Side-chain swaps in a minibinder for a phage tail lysozyme domain

The target, a phage tail lysozyme domain-containing protein from an Alphaproteobacteria bacterium: MLPPYWHFEQHHIKAIVDTAYEESGFRPCVKSRDGSVGLWQWRGSRRVYLHWRANTPATTCVSAESQVRFMIDELLTRREASAFFAARDYHTARSIFVRGFEVRRADLIRRAGL

The starting minibinder, 69 residues long: MKFIKKLEKFMKENKIDIDNIDDKDIEKLLKFFKKNGFDFLGKLSKEQKKTFKSFIVYLIEKVGEEFKK

Structure prediction before any mutation:
């Protein structure tokens, strides 16, 4: 059964898309000096997990399709998902999406046993 | 109407096949998104348009999974 807030409104989609544009110029193979990669600039353990889930070597650009799938799956984890989907405007959704990166990183570290 | 439902209706009305989206279809979808507040999408390169296409396809697939199977 879907949570009551678990559906994409226009402002949610805009928050996600605008973040990708700002982070990577909407280019799937961008790599930054700090080691962040891809559309939503994954780094550290999240970058490792992205490549592992996509079955893609660490030195190879993950496909745009796999990046989008991974981002949505990552977003739909329950902690940040409830707040994100409950957001009623673009700025709130955007802030939660961007800041959820740090909380999701902690969760990913725990699940990976790191 | 939910945005995803608007997008699905637009694709149906414009005969855009989710399994066979061509360059003309991508242009129609970009215009739809721009009309709905996505202003920057009107200046994408070919590579960026492929990313946009991938985003649309998976977004619709995910909505389908949420509603039934």

The site is mostly helical. The target's I13, V17, V68 and I72 offer a hydrophobic surface, bordered by aromatic F8, Y21 and F26 and polar Q10, E65, R69 and D73. The binder meets it with its third helix, helped by its first helix and the loop around F38. All structures and effects on binding here are computed, not measured. Each variant is built on the incumbent, the best design so far, and compared with it.

1. F38Q/F55I/K62V is predicted to be strongly unfavorable. Binder F38 lies against the target's Q10, I13, K14 and V17, F55 covers target I13, V17 and V68, and K62 forms a salt bridge with target D73. The variant has no reliable placement, plausibly because two rings and a charge pair go at once.

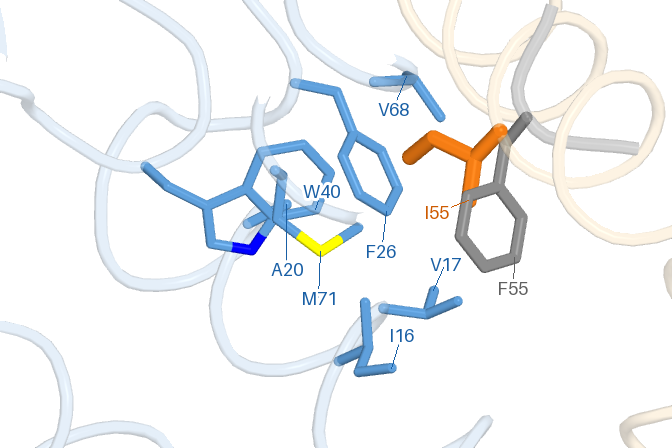
F55I near target V17, F26 and V68, with the old side chain gray, the new one orange and target residues blue. These views use one predicted model apiece and draw its polar contacts as dashes; the description keeps to bonds found in a majority of the models.

2. The expected effect of I4M/F40V on affinity is beneficial. In the binder's first helix, M4 only grazes target F8 and I13, where I4 rested on I13. In the loop, F40 covered target V17, D18 and Y21, while V40 keeps just Y21. Neighboring L41 now reaches target V17 and F26, so the smaller valine may let the loop settle differently. Both swaps carry forward, though their contributions cannot be separated.

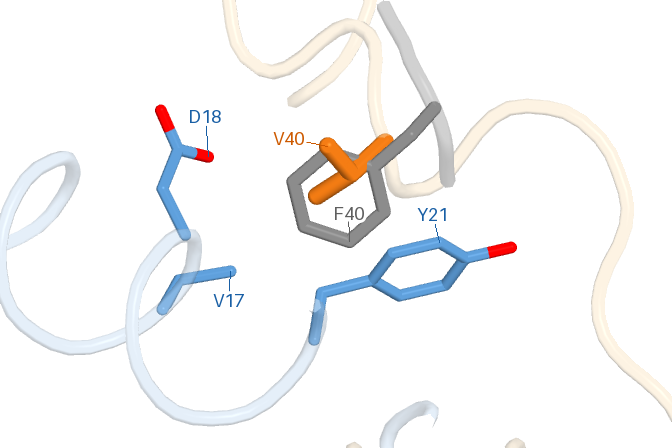
F40V beside target V17, D18 and Y21.

3. With F38L/Q48Y/L59W, predicted affinity drops sharply, and no dependable pose emerges. Binder Q48 had hydrogen-bonded to the backbone of target G25, and L59 had fitted against target F8 and I13. Bulky rings may suit neither spot, and leucine lacks the flat face of F38.

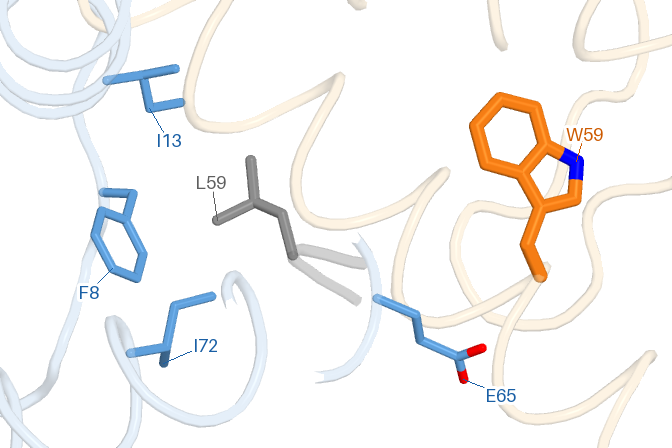
L59W with target F8, I13 and I72.

4. For F3L/F52Y, modelled binding falls far below the incumbent's. Binder F3 had rested on target Q10 and I13, while F52 in the third helix only brushed target F26. The variant's placement is uncertain, and the contacts do little to explain so large a loss from such mild swaps.

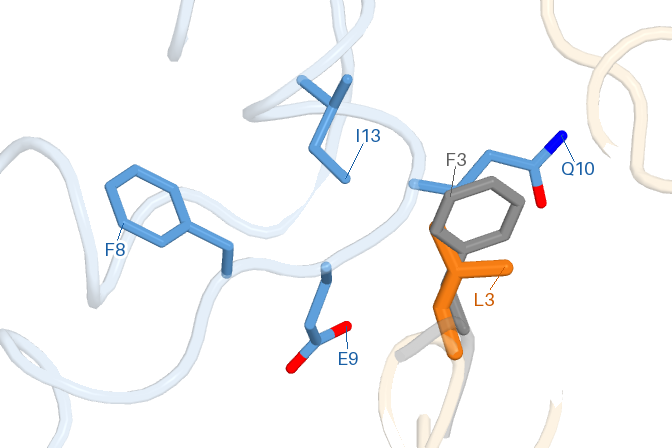
F3L near target F8, Q10 and I13.

5. I'd call F38Y/E66M a loser for predicted binding, by a wide margin. Binder Y38 gains a hydrogen bond to the backbone of target Q10 but loses touch with V17. Near the binder's tail, M66 trades E66's hydrogen bond to target H7 for packing on target Y5 and W6. The new contacts apparently fail to repay the old.

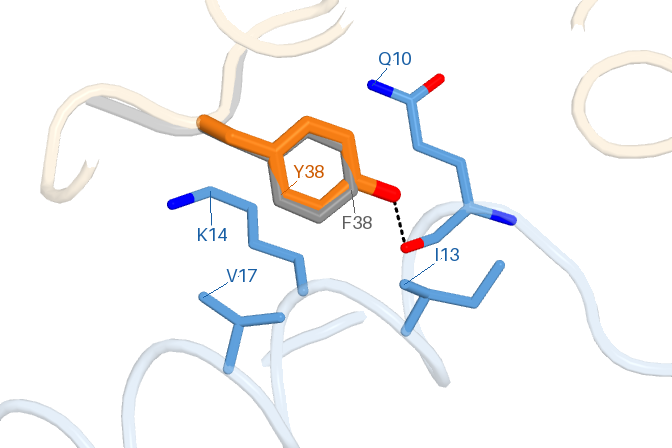
F38Y against target Q10, I13, K14 and V17.

6. G37S/L41I/Y58K comes out as highly unfavorable in the prediction, with no trustworthy pose. Binder Y58 had spanned target V68, R69 and I72 and hydrogen-bonded to D73. Lysine loses that ring and puts a positive charge near target R69. The other swaps may distort the loop, where G37 skimmed target Q10 and K14 and L41 met target V17 and F26.

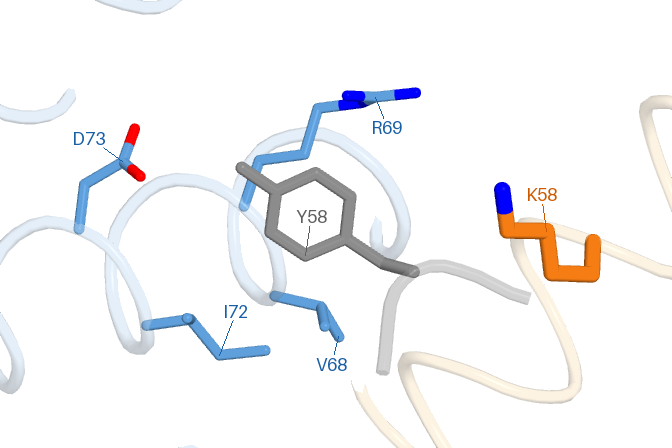
Y58K among target V68, R69, I72 and D73.

7. The computed effect of F38S/E66L is severely detrimental. Serine is probably too small to replace binder F38 over target I13 and V17, and leucine cannot reproduce E66's side-chain hydrogen bond to target H7. No convincing complex results.

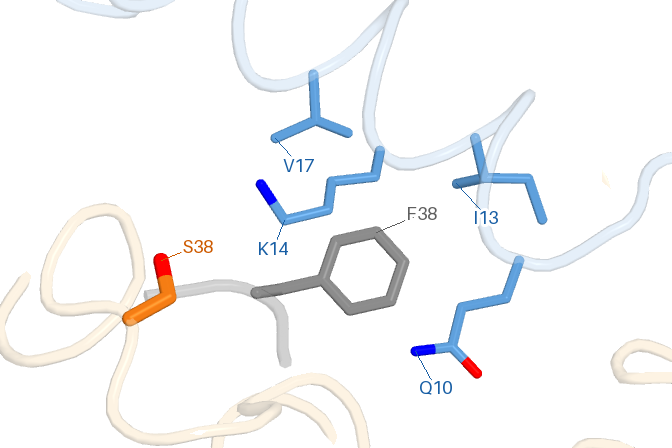
F38S facing target Q10, I13, K14 and V17.

8. Given K2R/L44R, affinity is expected to decrease steeply, and the binder's position becomes unclear. Its K2 barely reached target E9, and its L44 had no consistent partner on the target, so contacts don't explain this. Perhaps L44 supports the binder's own fold.

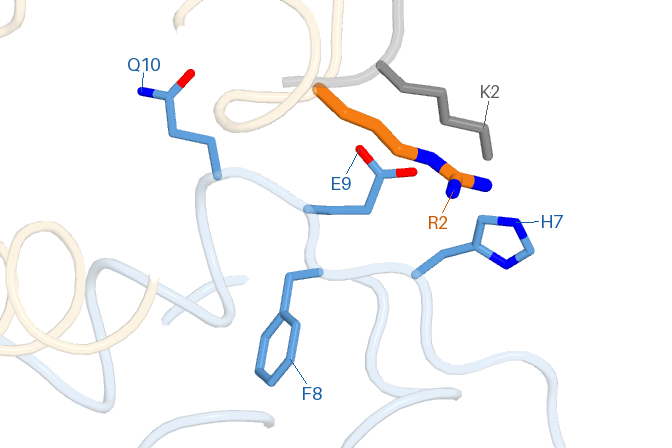
K2R near target H7, F8 and E9.

9. For F55M/Y58F/L59Q, the result is a loss in predicted binding, plain but not drastic. All three sit in the binder's third helix. M55 keeps target V17 and V68 and adds F26 and W40, but leaves I13 and I16. F58 retains its packing without the hydrogen bond to target D73, and polar Q59 only skims target F8, I13 and I72. Binder T51 gains a hydrogen bond to the backbone of target F26, while L41, E47 and T51 lose some packing. Thinner coverage of target I13 is one plausible cost.

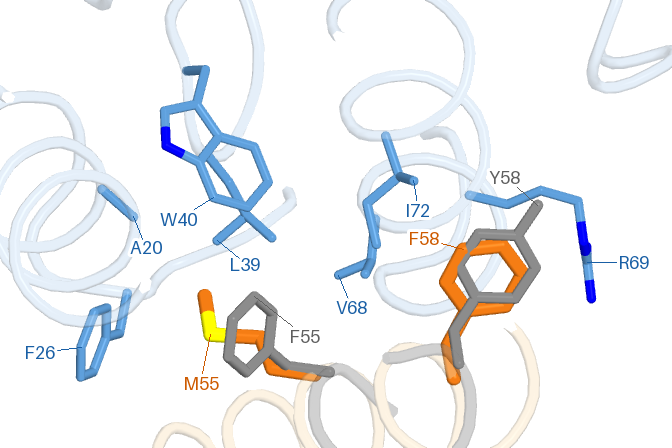
F55M/Y58F with target F26, W40, V68, R69 and I72.

10. On the prediction, I'd rate F38Y/K62M a heavy loser. Binder Y38 keeps the phenylalanine's partners this time and again bonds to the backbone of target Q10. M62 still touches target I72 but gives up W6 and the salt bridge to D73. That charge pair may matter, though tyrosine, shared with variant 5, could also be responsible.

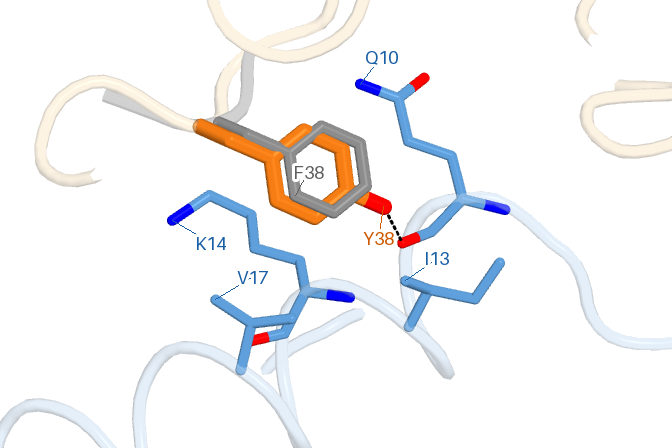
F38Y alongside target Q10, I13, K14 and V17.

11. F38D/E66A is modelled as very unfavorable and yields no settled pose. Aspartate would bring a charge to the greasy patch at target I13 and V17, a likely penalty even with target K14 nearby. Alanine also removes binder E66's hydrogen bond to target H7.

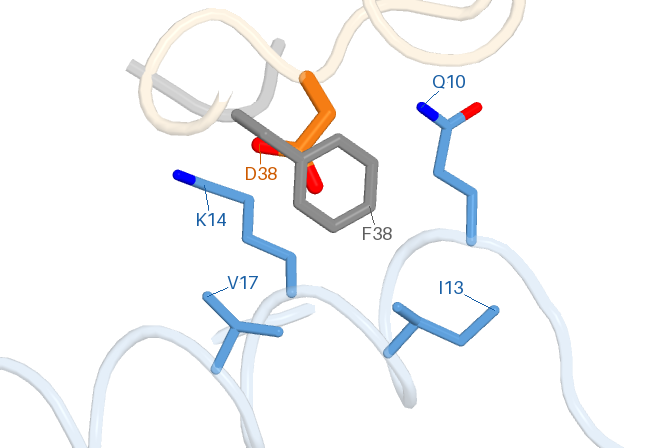
F38D near target I13, K14 and V17.

12. The predicted effect of L41S/V63R/E66L is strongly detrimental. The binder shifts, and its S41 leaves target V17 and F26, just grazing Y21. R63 finds no steady partner, where V63 had brushed target F8. L66 gains a backbone hydrogen bond with target W6 and packs on F8, I72 and L76. Meanwhile binder Y58 loses its bond to target D73, and binder D39 approaches the like-charged target D18. The tail's gains seem to come at the expense of the wider fit.

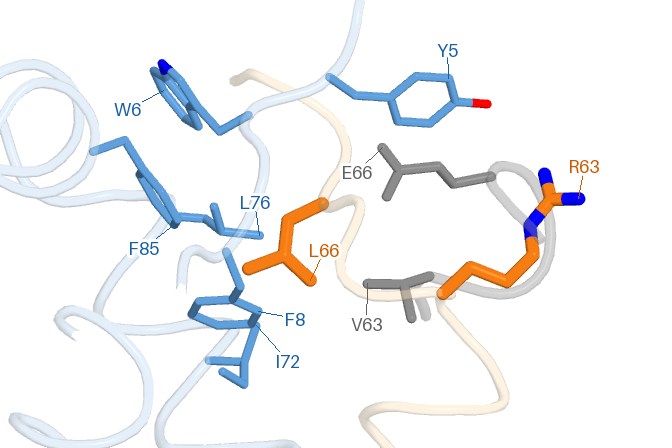
E66L/V63R with target W6, F8, I72 and L76.

13. With L41I/Q48K, computed affinity declines greatly, leaving no credible placement. Isoleucine branches closer to the backbone and may not fit target V17 and F26 as binder L41 does. Lysine could disturb Q48's hydrogen bond to target G25 and be repelled by target R27.

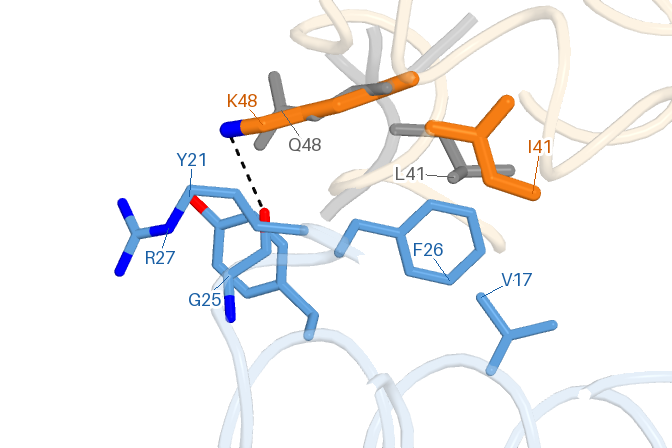
Q48K/L41I near target V17, G25, F26 and R27.

14. For L44I/L59D, predicted binding is far weaker than the incumbent's, and the pose is unresolved. Binder L44 had no steady target contact to lose. L59 is the easier suspect, since aspartate would put a charge against the target's nonpolar F8 and I13.

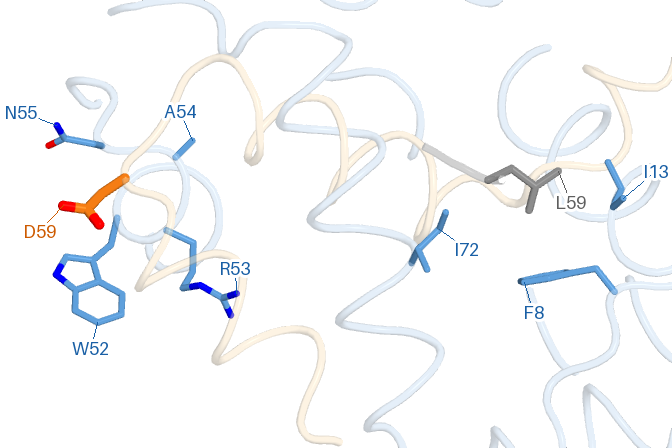
L59D with target F8, I13 and I72.

15. I'd call S54Y/V63S/F67Y a winner for predicted binding. In the binder's third helix, S54 touched target E65, and the larger Y54 reaches A64 as well. S63 lightly brushes target W6 and F8, while position 67 has no steady contact before or after. Binder Y58 also gains packing on target D73. Broader coverage by Y54 is a reasonable explanation, but no variant isolates it. All three swaps join the incumbent.

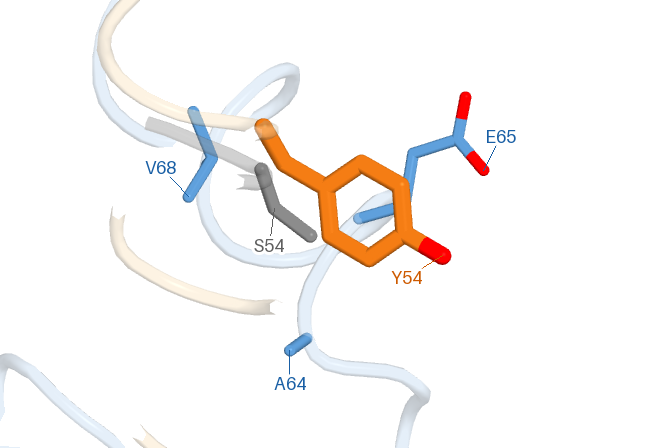
S54Y beside target A64, E65 and V68.

16. E47A/F52E is expected to be deeply unfavorable, with no reliable pose. Alanine shortens binder E47, which had leaned on target P28. F52 hardly touched target F26, yet both variants replacing it fare badly, so it may help hold the binder together.

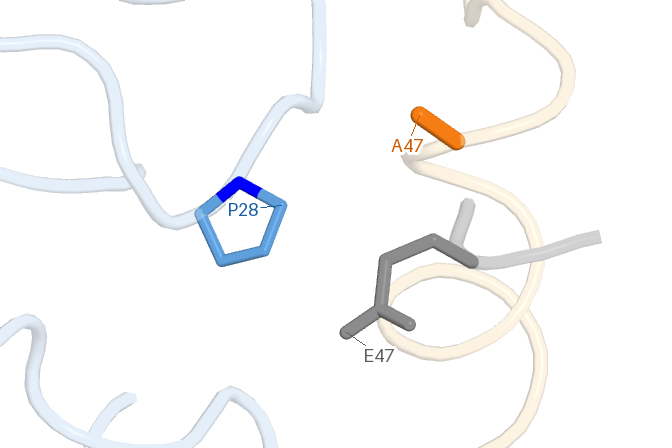
E47A next to target P28.

17. The modelled effect of F3G/F55W/Y58D is heavily detrimental, and the binder cannot be placed with confidence. Glycine removes F3's cover of target Q10 and I13, and aspartate replaces Y58's ring with a negative charge near target D73. Tryptophan may crowd the space F55 fills among target I13, I16, V17, V68 and M71.

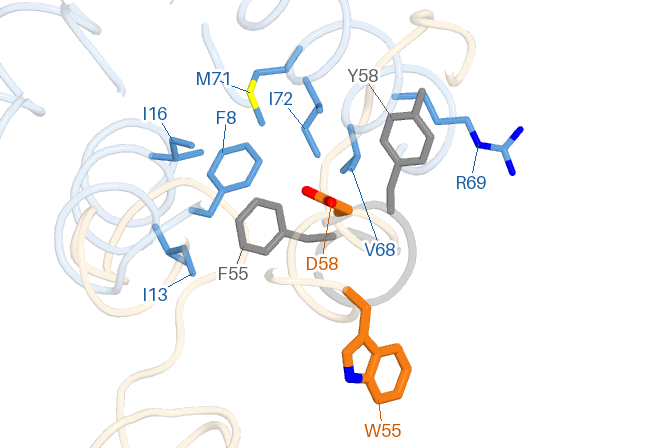
F55W/Y58D among target I13, I16, V68, R69 and I72.

The best design is variant 15, carrying I4M/F40V/S54Y/V63S/F67Y. It has a confidently modelled interface and is predicted to bind far better than the start.

Its sequence: MKFMKKLEKFMKENKIDIDNIDDKDIEKLLKFFKKNGFDVLGKLSKEQKKTFKYFIVYLIEKSGEEYKK

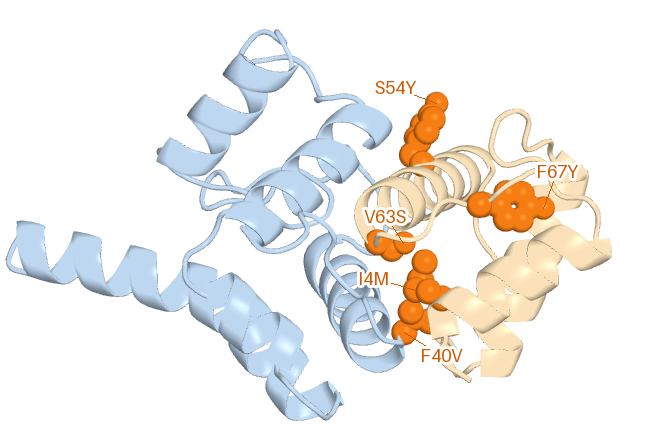
The final complex, with the target pale blue, the binder pale orange and side chains that differ from the start as orange spheres.

What does this target want? Every variant combines swaps, so preferences at single positions remain inferences. The predictions favor a hydrophobic center, with phenylalanines at binder positions 3, 38 and 55 and leucines at 41 and 59, together covering target F8, I13, V17 and V68. Around it, they favor tyrosine at 58 for both packing and a hydrogen bond to target D73, glutamine at 48 for the backbone of target G25, and lysine at 62, which ends up against target I72 and L76. At the edges, valine at 40 and tyrosine at 54 each accompany a predicted gain.

The predictions argue against putting polar or charged side chains in that center, or resizing its residues, even conservatively. They also suggest caution with binder L44 and F52, which make little target contact, and with hydrophobic replacements for E66, whose extra packing never comes with better predicted binding.